Scientist: The target is a transcription regulator TrmB N-terminal domain-containing protein from Halobacteria.

Target sequence: MTGEADNRAREEAIEQLTELGLGLYAARTFVGLTVLSRGTAVEVSRTTDVPRTRVYDAVEELSEAGLVAIEESTPKRFTPVGGDEAADLLLERYESRVETLRAALSTVEGEHDRS

Starting binder: MSIESLKILIDFAESLLRSVRKLRRKAKARGGNEKIIRRLKTLIRKLREILRELYERLREAKKAQ

In silico complex, binder last:
Amino acid sequence: MTGEADNRAREEAIEQLTELGLGLYAARTFVGLTVLSRGTAVEVSRTTDVPRTRVYDAVEELSEAGLVAIEESTPKRFTPVGGDEAADLLLERYESRVETLRAALSTVEGEHDRS
Amino acid sequence: MSIESLKILIDFAESLLRSVRKLRRKAKARGGNEKIIRRLKTLIRKLREILRELYERLREAKKAQ
């Protein structure tokens, strides 16, 4: 059942991306763009469950995370980064949060130790 | 650091730890990228160290009232 296996793989990818912090529409849009290799908002909406009116918001979220490039053609076209690169970029956001926590603790320790 | 501030950091760190542990479990179940799994493991260790320190500070702050 090739269609069933492909759908399962897409759902697993979408789930992984949402677990890494993407909104659901952003994750669906990214996976759809990966299938298309490069696409317009209309092509994304036809390939995914993302309504056409919501694709631009999803792309903006992806662009802010560095996961897509936007071509300013007419119509606009969106090119995703590779899937491994996407996971890497999203994981960097978690690493940054941990470093922020460490910095806060180091400031408290420094004040304590320097007295 | 105030008791209030410590509680906020603890809540944030615990929430982040729960998220990272879930990510690692899912990545391992998928047979995912070894580099990603190793990075998640490192984050878990760092968060556990941070939480240990935060709870120690909270206990000390409560003694000082």

Colleague: The structures are computed rather than measured, so every effect on binding is a prediction.

Scientist: In the binder's second helix, Arg39 forms salt bridges with target Asp88 and Glu95, Leu43 rests against target Tyr94, Glu95 and Val98, and Arg57 meets target Val108 and Glu109. If R39N, L43M and R57S were made, would you call the result a stronger or weaker binder?

Colleague: Much weaker, by prediction. The variant has no reliable placement on the target. Removing two positive charges facing acidic residues may explain that, though the substitutions can't be separated.

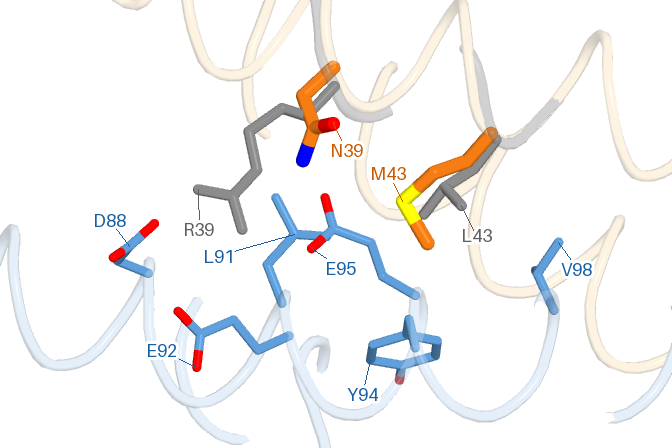
L43M and R39N near target Asp88, Tyr94, Glu95 and Val98, with the variant laid onto the earlier pose, old side chains gray, new ones orange and target residues blue. Dashes in these pictures mark polar contacts in a single prediction; the text counts only contacts that most of the models share.

Scientist: Binder Lys46 touches target Val98 and Arg102 and pairs with Glu99, while binder Leu54 contacts target Leu105. Would K46A with L54I tighten or loosen the grip?

Colleague: Neither, the prediction suggests, so the parent sequence stays. Ile54 keeps the contact and Ala46 only grazes the target. Losing a salt bridge may be offset by removing a positive charge beside target Arg102.

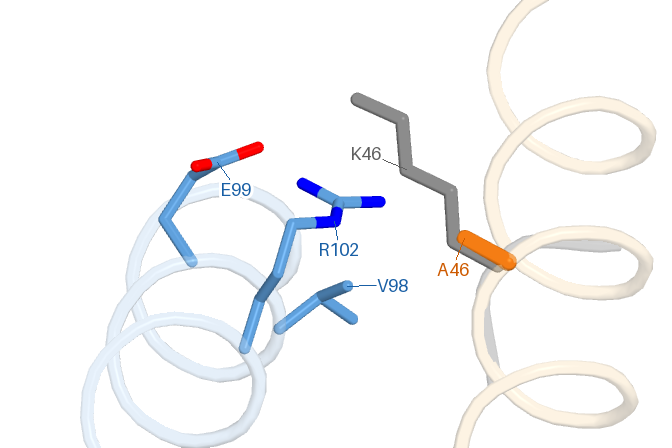
K46A beside target Val98, Glu99 and Arg102.

Scientist: In the binder's first helix, Val20 skims target Tyr94 and Lys22 skims target Glu19. What's your best estimate of whether V20A and K22R, with K46Y, strengthen, weaken or preserve binding?

Colleague: They weaken it, by this estimate. Binder Ala20 hydrogen-bonds through its backbone to target Tyr94, Arg22 pairs with target Glu19, and Tyr46 hydrogen-bonds to target Arg102. But position 46 loses its salt bridge, and binder Leu23, Lys26 and Arg30 each lose a contact, which may outweigh the gains.

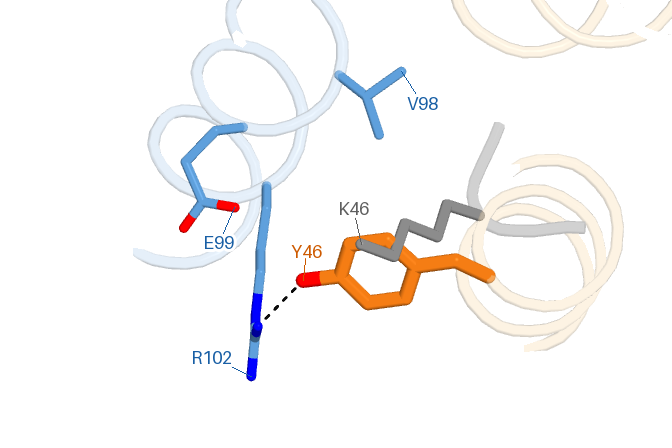
K46Y beside target Val98, Glu99 and Arg102.

Scientist: Binder Ala27 has no steady contact, and Glu53 lies against target Leu105, near Glu109. Evaluate A27F with E53R against the parent sequence.

Colleague: It probably outperforms the parent, and both substitutions carry forward. Phe27 reaches target Leu20, while Arg53 keeps the Leu105 contact and forms a salt bridge with target Glu109. Added hydrophobic contact and repulsion turned into attraction could both help, despite two salt bridges lost elsewhere.

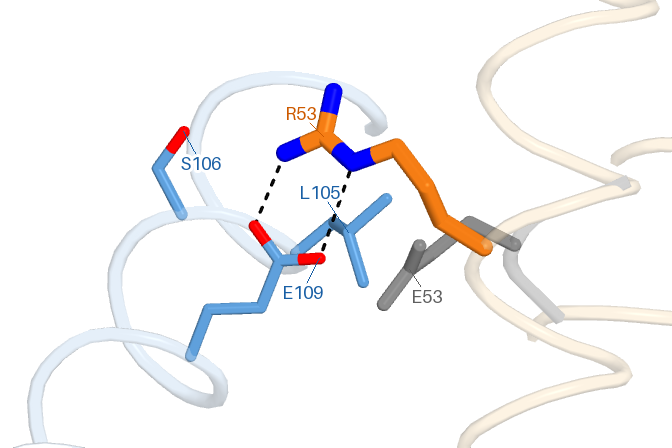
E53R beside target Leu105, Ser106 and Glu109.

Scientist: Binder Leu16 sits against target Tyr94, Arg97 and Val98, and Phe27 against target Leu20. With L16M and F27L, is the binder stronger or weaker?

Colleague: Weaker, as modelled. Met16 loses target Tyr94, and Leu27 has no lasting contact. Leucine may be too short to span the gap that phenylalanine crosses.

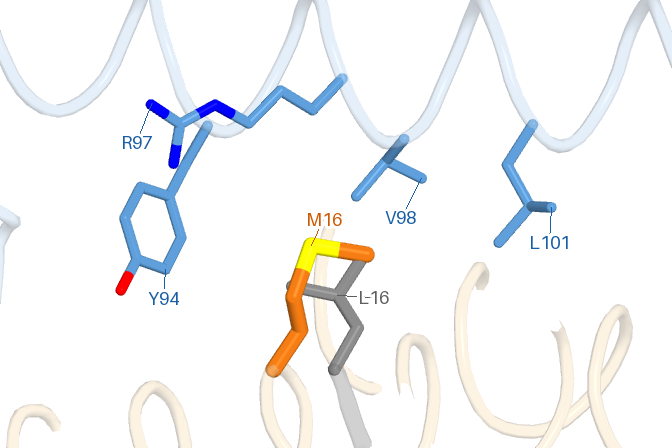
L16M among target Tyr94, Arg97, Val98 and Leu101.

Scientist: Binder Ala13 brushes target Leu101, and Leu40 leans on target Leu91. Would A13V with L40F tighten or loosen the grip?

Colleague: The prediction is a far looser grip. Both new residues keep those contacts, but binder Leu16 loses target Arg97 and Val98, and binder Ile36 loses target Leu91. The extra bulk may push neighboring side chains away from the target.

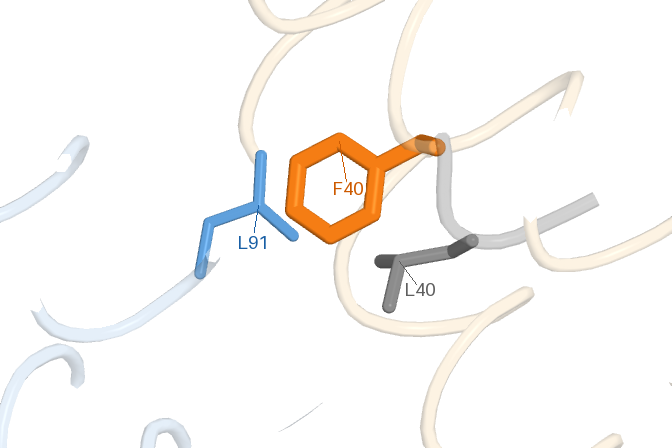
L40F beside target Leu91.

Scientist: Binder Leu43 covers target Tyr94, Glu95 and Val98, Ile50 meets target Leu101 and Arg102, and Arg57 now pairs with target Glu109. Do you estimate that L43N, I50L and R57T strengthen, weaken or preserve binding?

Colleague: They weaken it, by this estimate. Leu50 keeps its contacts, but Asn43 loses target Tyr94 and Thr57 gives up the salt bridge. A polar amide probably suits the largely hydrophobic site at 43 poorly.

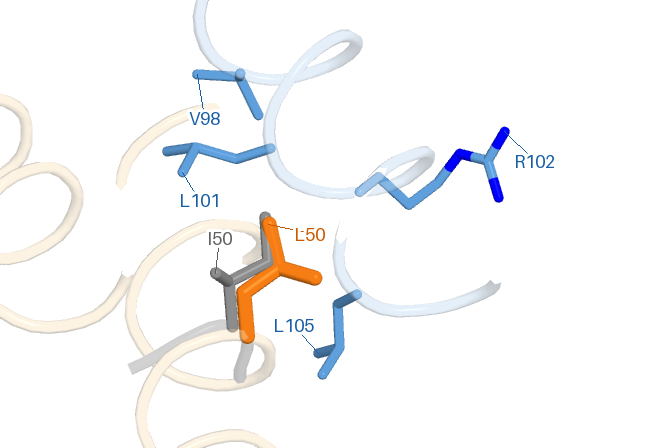
I50L among target Val98, Leu101, Arg102 and Leu105.

Scientist: Binder Phe12 contacts target Leu101, Arg30 touches target Gln16 and pairs with Glu19, and Ile36 meets target Leu91. How do F12D, R30A and I36V together compare with the parent sequence?

Colleague: They probably underperform it. Val36 retains its contact, Asp12 hardly reaches the target, and Ala30 loses both partners. The missing salt bridge and a charge facing leucine are both plausible costs.

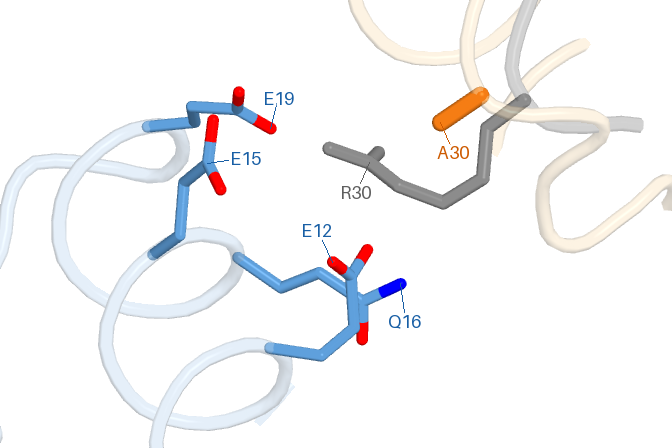
R30A near target Glu12, Glu15, Gln16 and Glu19.

Scientist: Binder Phe12, Ile50 and, marginally, Ala13 all meet target Leu101, and Ile50 also touches target Arg102. Would F12M, A13T and I50G make a stronger or weaker binder?

Colleague: Neither; predicted binding is comparable, and the parent stays. Met12 keeps the hydrophobic contact, Thr13 remains peripheral, and Gly50 merely brushes target Leu105. Binder Lys46 regains its salt bridge with target Glu99, but the contacts don't fully explain why glycine, usually unfavorable in a helix, is tolerated.

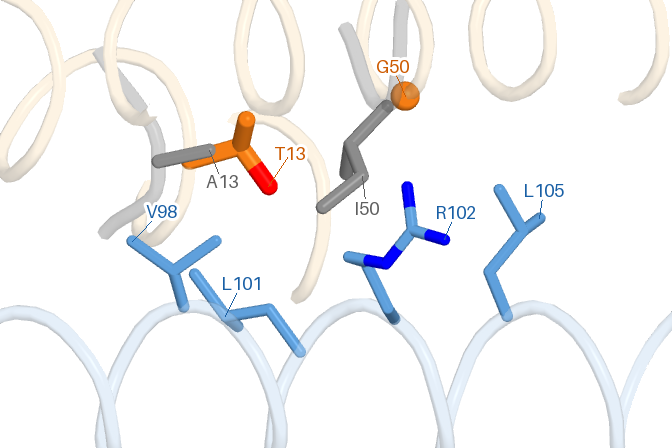
I50G and A13T near target Val98, Leu101, Arg102 and Leu105.

Scientist: Binder Leu16 lies against target Tyr94, Arg97 and Val98, while Arg53 touches target Leu105 and pairs with Glu109. Would L16R with R53L tighten or loosen the grip?

Colleague: Loosen it greatly, in the prediction. Arg16 trades its packing for a positive charge near target Arg97, Leu53 makes no steady contact, and binder Arg30 loses its salt bridge. Repulsion and lost attraction probably add up.

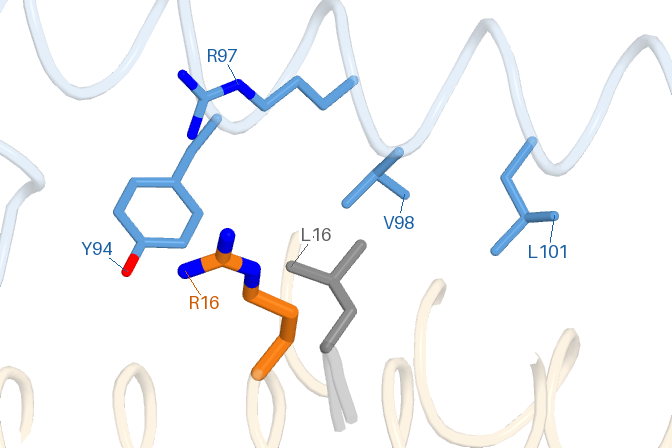
L16R among target Tyr94, Arg97, Val98 and Leu101.

Scientist: Binder Leu23 touches target Glu19, Leu20 and Tyr94, with Phe27 also on that leucine. What's your estimate of binding after L23E and F27M?

Colleague: Sharply weakened, by this estimate. Glu23 retains only target Tyr94, and Met27 just grazes target Ala87. Binder Lys26 and Arg30 both lose their salt bridges to target Glu19, perhaps because the new negative charge disfavors sitting near it.

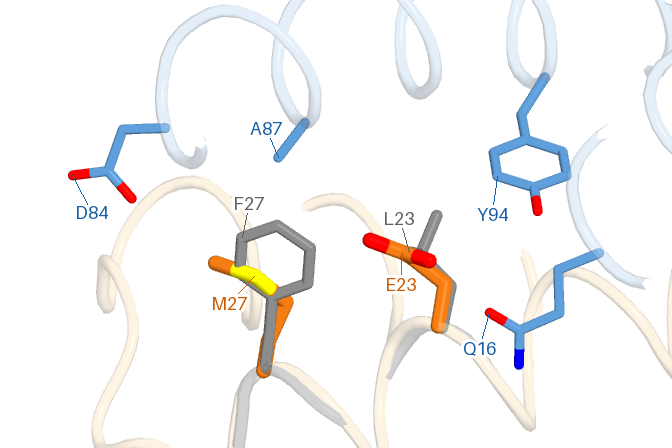
L23E and F27M near target Gln16, Asp84, Ala87 and Tyr94, with the old binder laid onto the new pose.

Scientist: Binder Arg30 pairs with target Glu19, Arg39 pairs with target Asp88 and Glu95, and Lys46 touches target Val98. Evaluate R30G, R39I and K46R against the parent sequence.

Colleague: The variant probably underperforms it. Arg46 gains a salt bridge to target Glu99, though close to positively charged Arg102. That seems insufficient compensation when Gly30 and Ile39 surrender all their charge pairing.

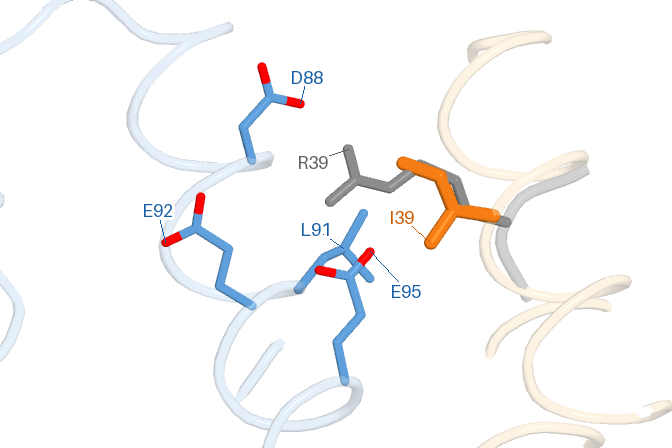
R39I near target Asp88, Leu91, Glu92 and Glu95.

Scientist: If only R30A and K46R were made, from those same contacts and leaving binder Arg39 in place, would the binder be stronger or weaker?

Colleague: Weaker, by prediction. Arg46 again pairs with target Glu99, while Ala30 loses target Gln16 and Glu19. The loss at 30 is the likelier cause, suggesting that salt bridges aren't interchangeable.

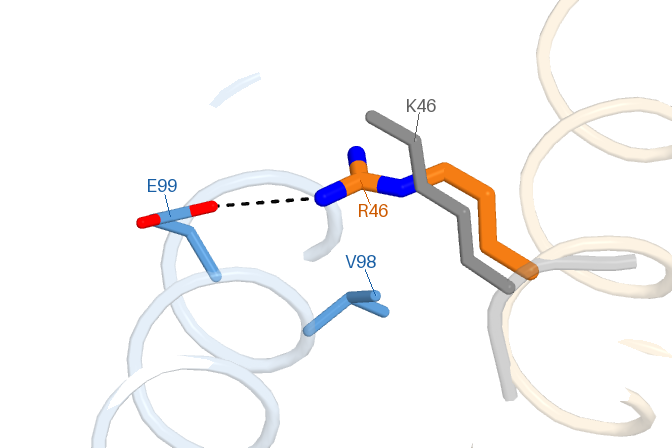
K46R beside target Val98 and Glu99.

Scientist: Binder Phe12 meets target Leu101, and Leu43 and Leu47 share target Val98. Would F12W, L43Y and L47W tighten or loosen the grip?

Colleague: They're predicted to loosen it severely, and no trustworthy bound arrangement emerges. Three larger aromatic side chains may overcrowd a surface where the helices already fit closely.

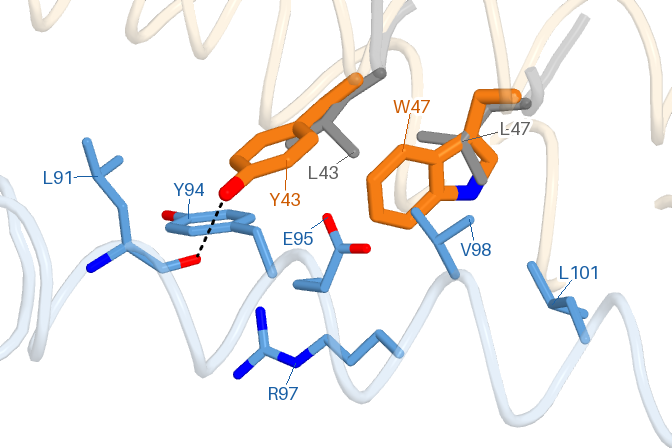
L43Y and L47W near target Tyr94, Glu95, Val98 and Leu101.

Scientist: Binder Ala13 is just within reach of target Leu101, and Arg39 lies over target Leu91, pairing with Asp88 and Glu95. Would you estimate that A13E with R39Y strengthens, weakens or preserves binding?

Colleague: Weakens it greatly, by this estimate, with the binder's position left uncertain. Tyrosine can't replace arginine's charge, and glutamate may be unwelcome beside a leucine, so either could be responsible.

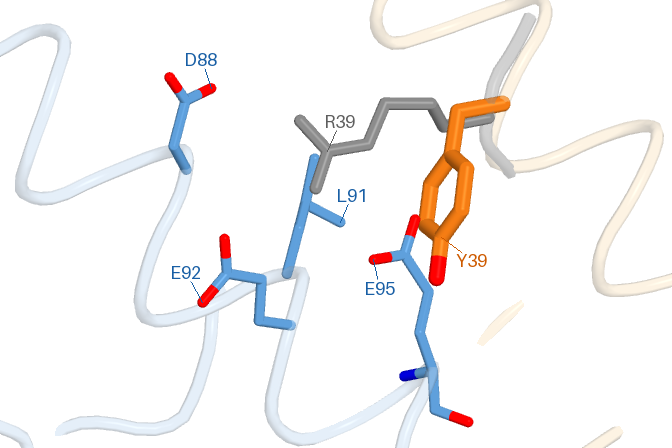
R39Y near target Asp88, Leu91, Glu92 and Glu95, with the variant laid onto the earlier pose.

Scientist: Binder Ala13 still skims target Leu101, and Arg57 pairs with target Glu109. How does A13S with R57I compare with the parent sequence?

Colleague: It probably outperforms it, and becomes the new parent. Ser13 stays peripheral, while Ile57 nestles against target Val108, Glu109 and His112. Binder Leu9 also gains target Ala104, and binder Glu60 gains target His112. Broader packing plausibly outweighs the lost salt bridge.

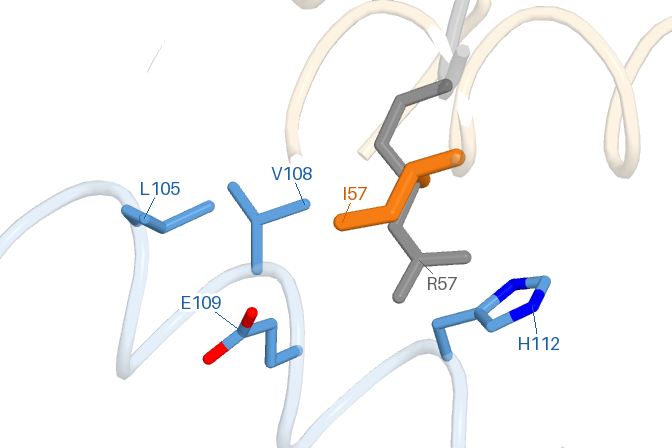
R57I among target Leu105, Val108, Glu109 and His112.

Scientist: Binder Phe27 now contacts target Gln16 and Leu20, while Arg30 touches target Gln16 and pairs with Glu19. Would F27L with R30N give a stronger or weaker binder?

Colleague: Far weaker, as computed. Leu27 loses its hold, and Asn30 scarcely reaches target Glu19. Shortening both side chains likely frees this end of the first helix.

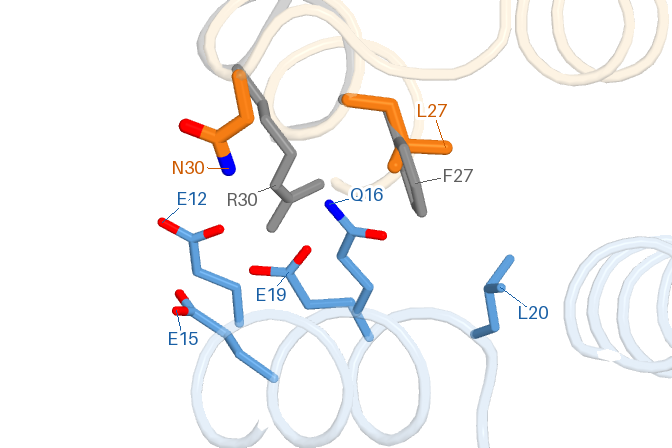
R30N and F27L near target Glu15, Gln16, Glu19 and Leu20.

Scientist: Binder Ser19 and Ala61 have no steady contacts, while Leu23 touches target Glu19, Leu20 and Tyr94. Would S19E, L23P and A61M tighten or loosen the grip?

Colleague: Tighten it, according to the prediction, so all three carry forward. The binder's new Glu19 rests on target Tyr94 and forms a salt bridge with Arg97. Binder Leu16 gains target Leu101, and binder Val20 gains target Tyr94. Pro23 and Met61 make only glancing contacts. The new charge pair may offset proline's usual cost to a helix, but no variant isolates it.

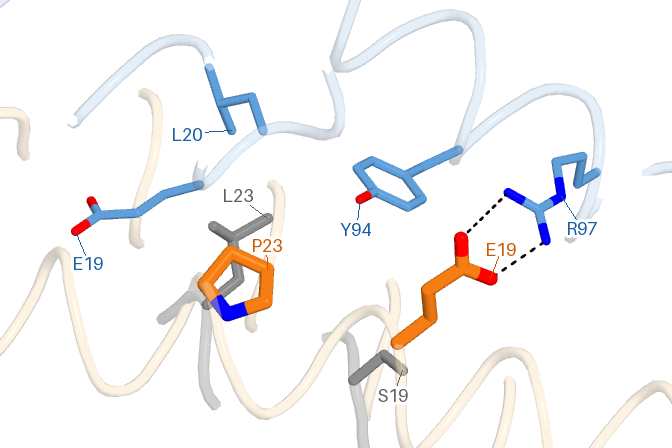
L23P and S19E near target Glu19, Leu20, Tyr94 and Arg97.

Scientist: Binder Phe12 now only brushes target Leu101, Phe27 meets target Gln16 and Leu20, and Ile57 meets target Val108, Glu109 and His112. What's your best estimate of binding with F12D, F27A and I57A?

Colleague: Greatly weakened, by this estimate. Asp12 remains marginal, and neither alanine keeps a steady contact. That probably removes support at both ends of the interface.

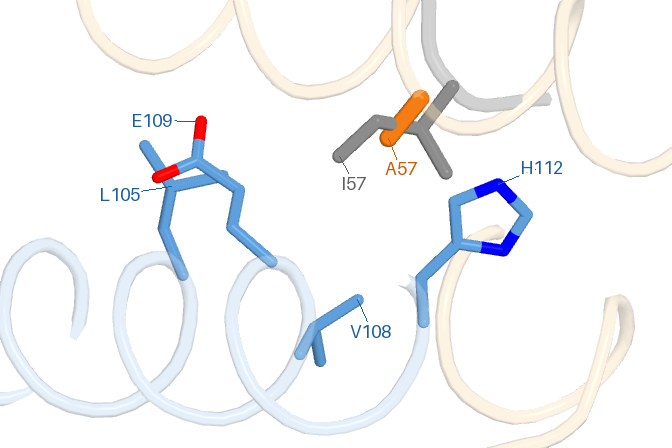
I57A near target Leu105, Val108, Glu109 and His112.

Scientist: Which design comes out best overall?

Colleague: The one carrying A13S, S19E, L23P, A27F, E53R, R57I and A61M. Its predicted binding is far better than the starting binder's, with a confidently modelled interface.

Final sequence: MSIESLKILIDFSESLLREVRKPRRKFKARGGNEKIIRRLKTLIRKLREILRRLYEILREMKKAQ

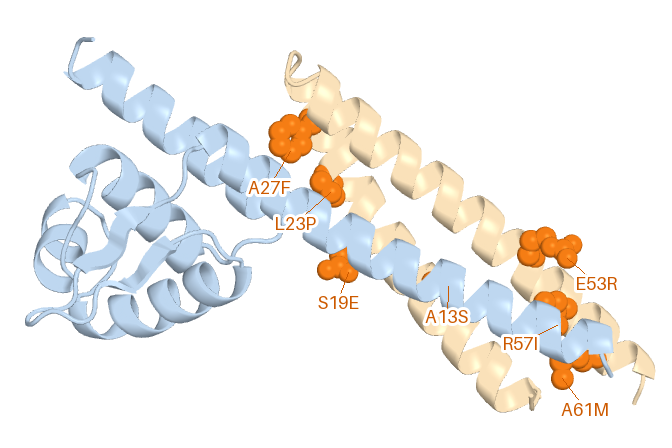
The final complex, with the target pale blue, the binder pale orange and side chains that differ from the start as orange spheres.

Scientist: What does this target want from a binder?

Colleague: The predictions favor medium-sized hydrophobic side chains along the target helix carrying Leu91, Tyr94, Val98, Leu101, Leu105 and Val108. Binder Leu16, Ile36, Leu40, Leu43, Leu47, Leu54 and Ile57 supply them, while Phe27 reaches target Leu20 on another helix.

Around that strip, they favor complementary charges: binder Arg30 for target Glu19, Arg39 for target Asp88 and Glu95, Arg53 for target Glu109, and binder Glu19 for target Arg97. Position 13 seems best kept small, while 46 and 50 can tolerate some trimming.

They disfavor larger aromatics at 40, 43 and 47, positive charge at 16, negative charge at 12, 13 or 23, and replacing Phe27, Arg30 or Arg39. Since every variant combines substitutions, each single-position preference remains an inference.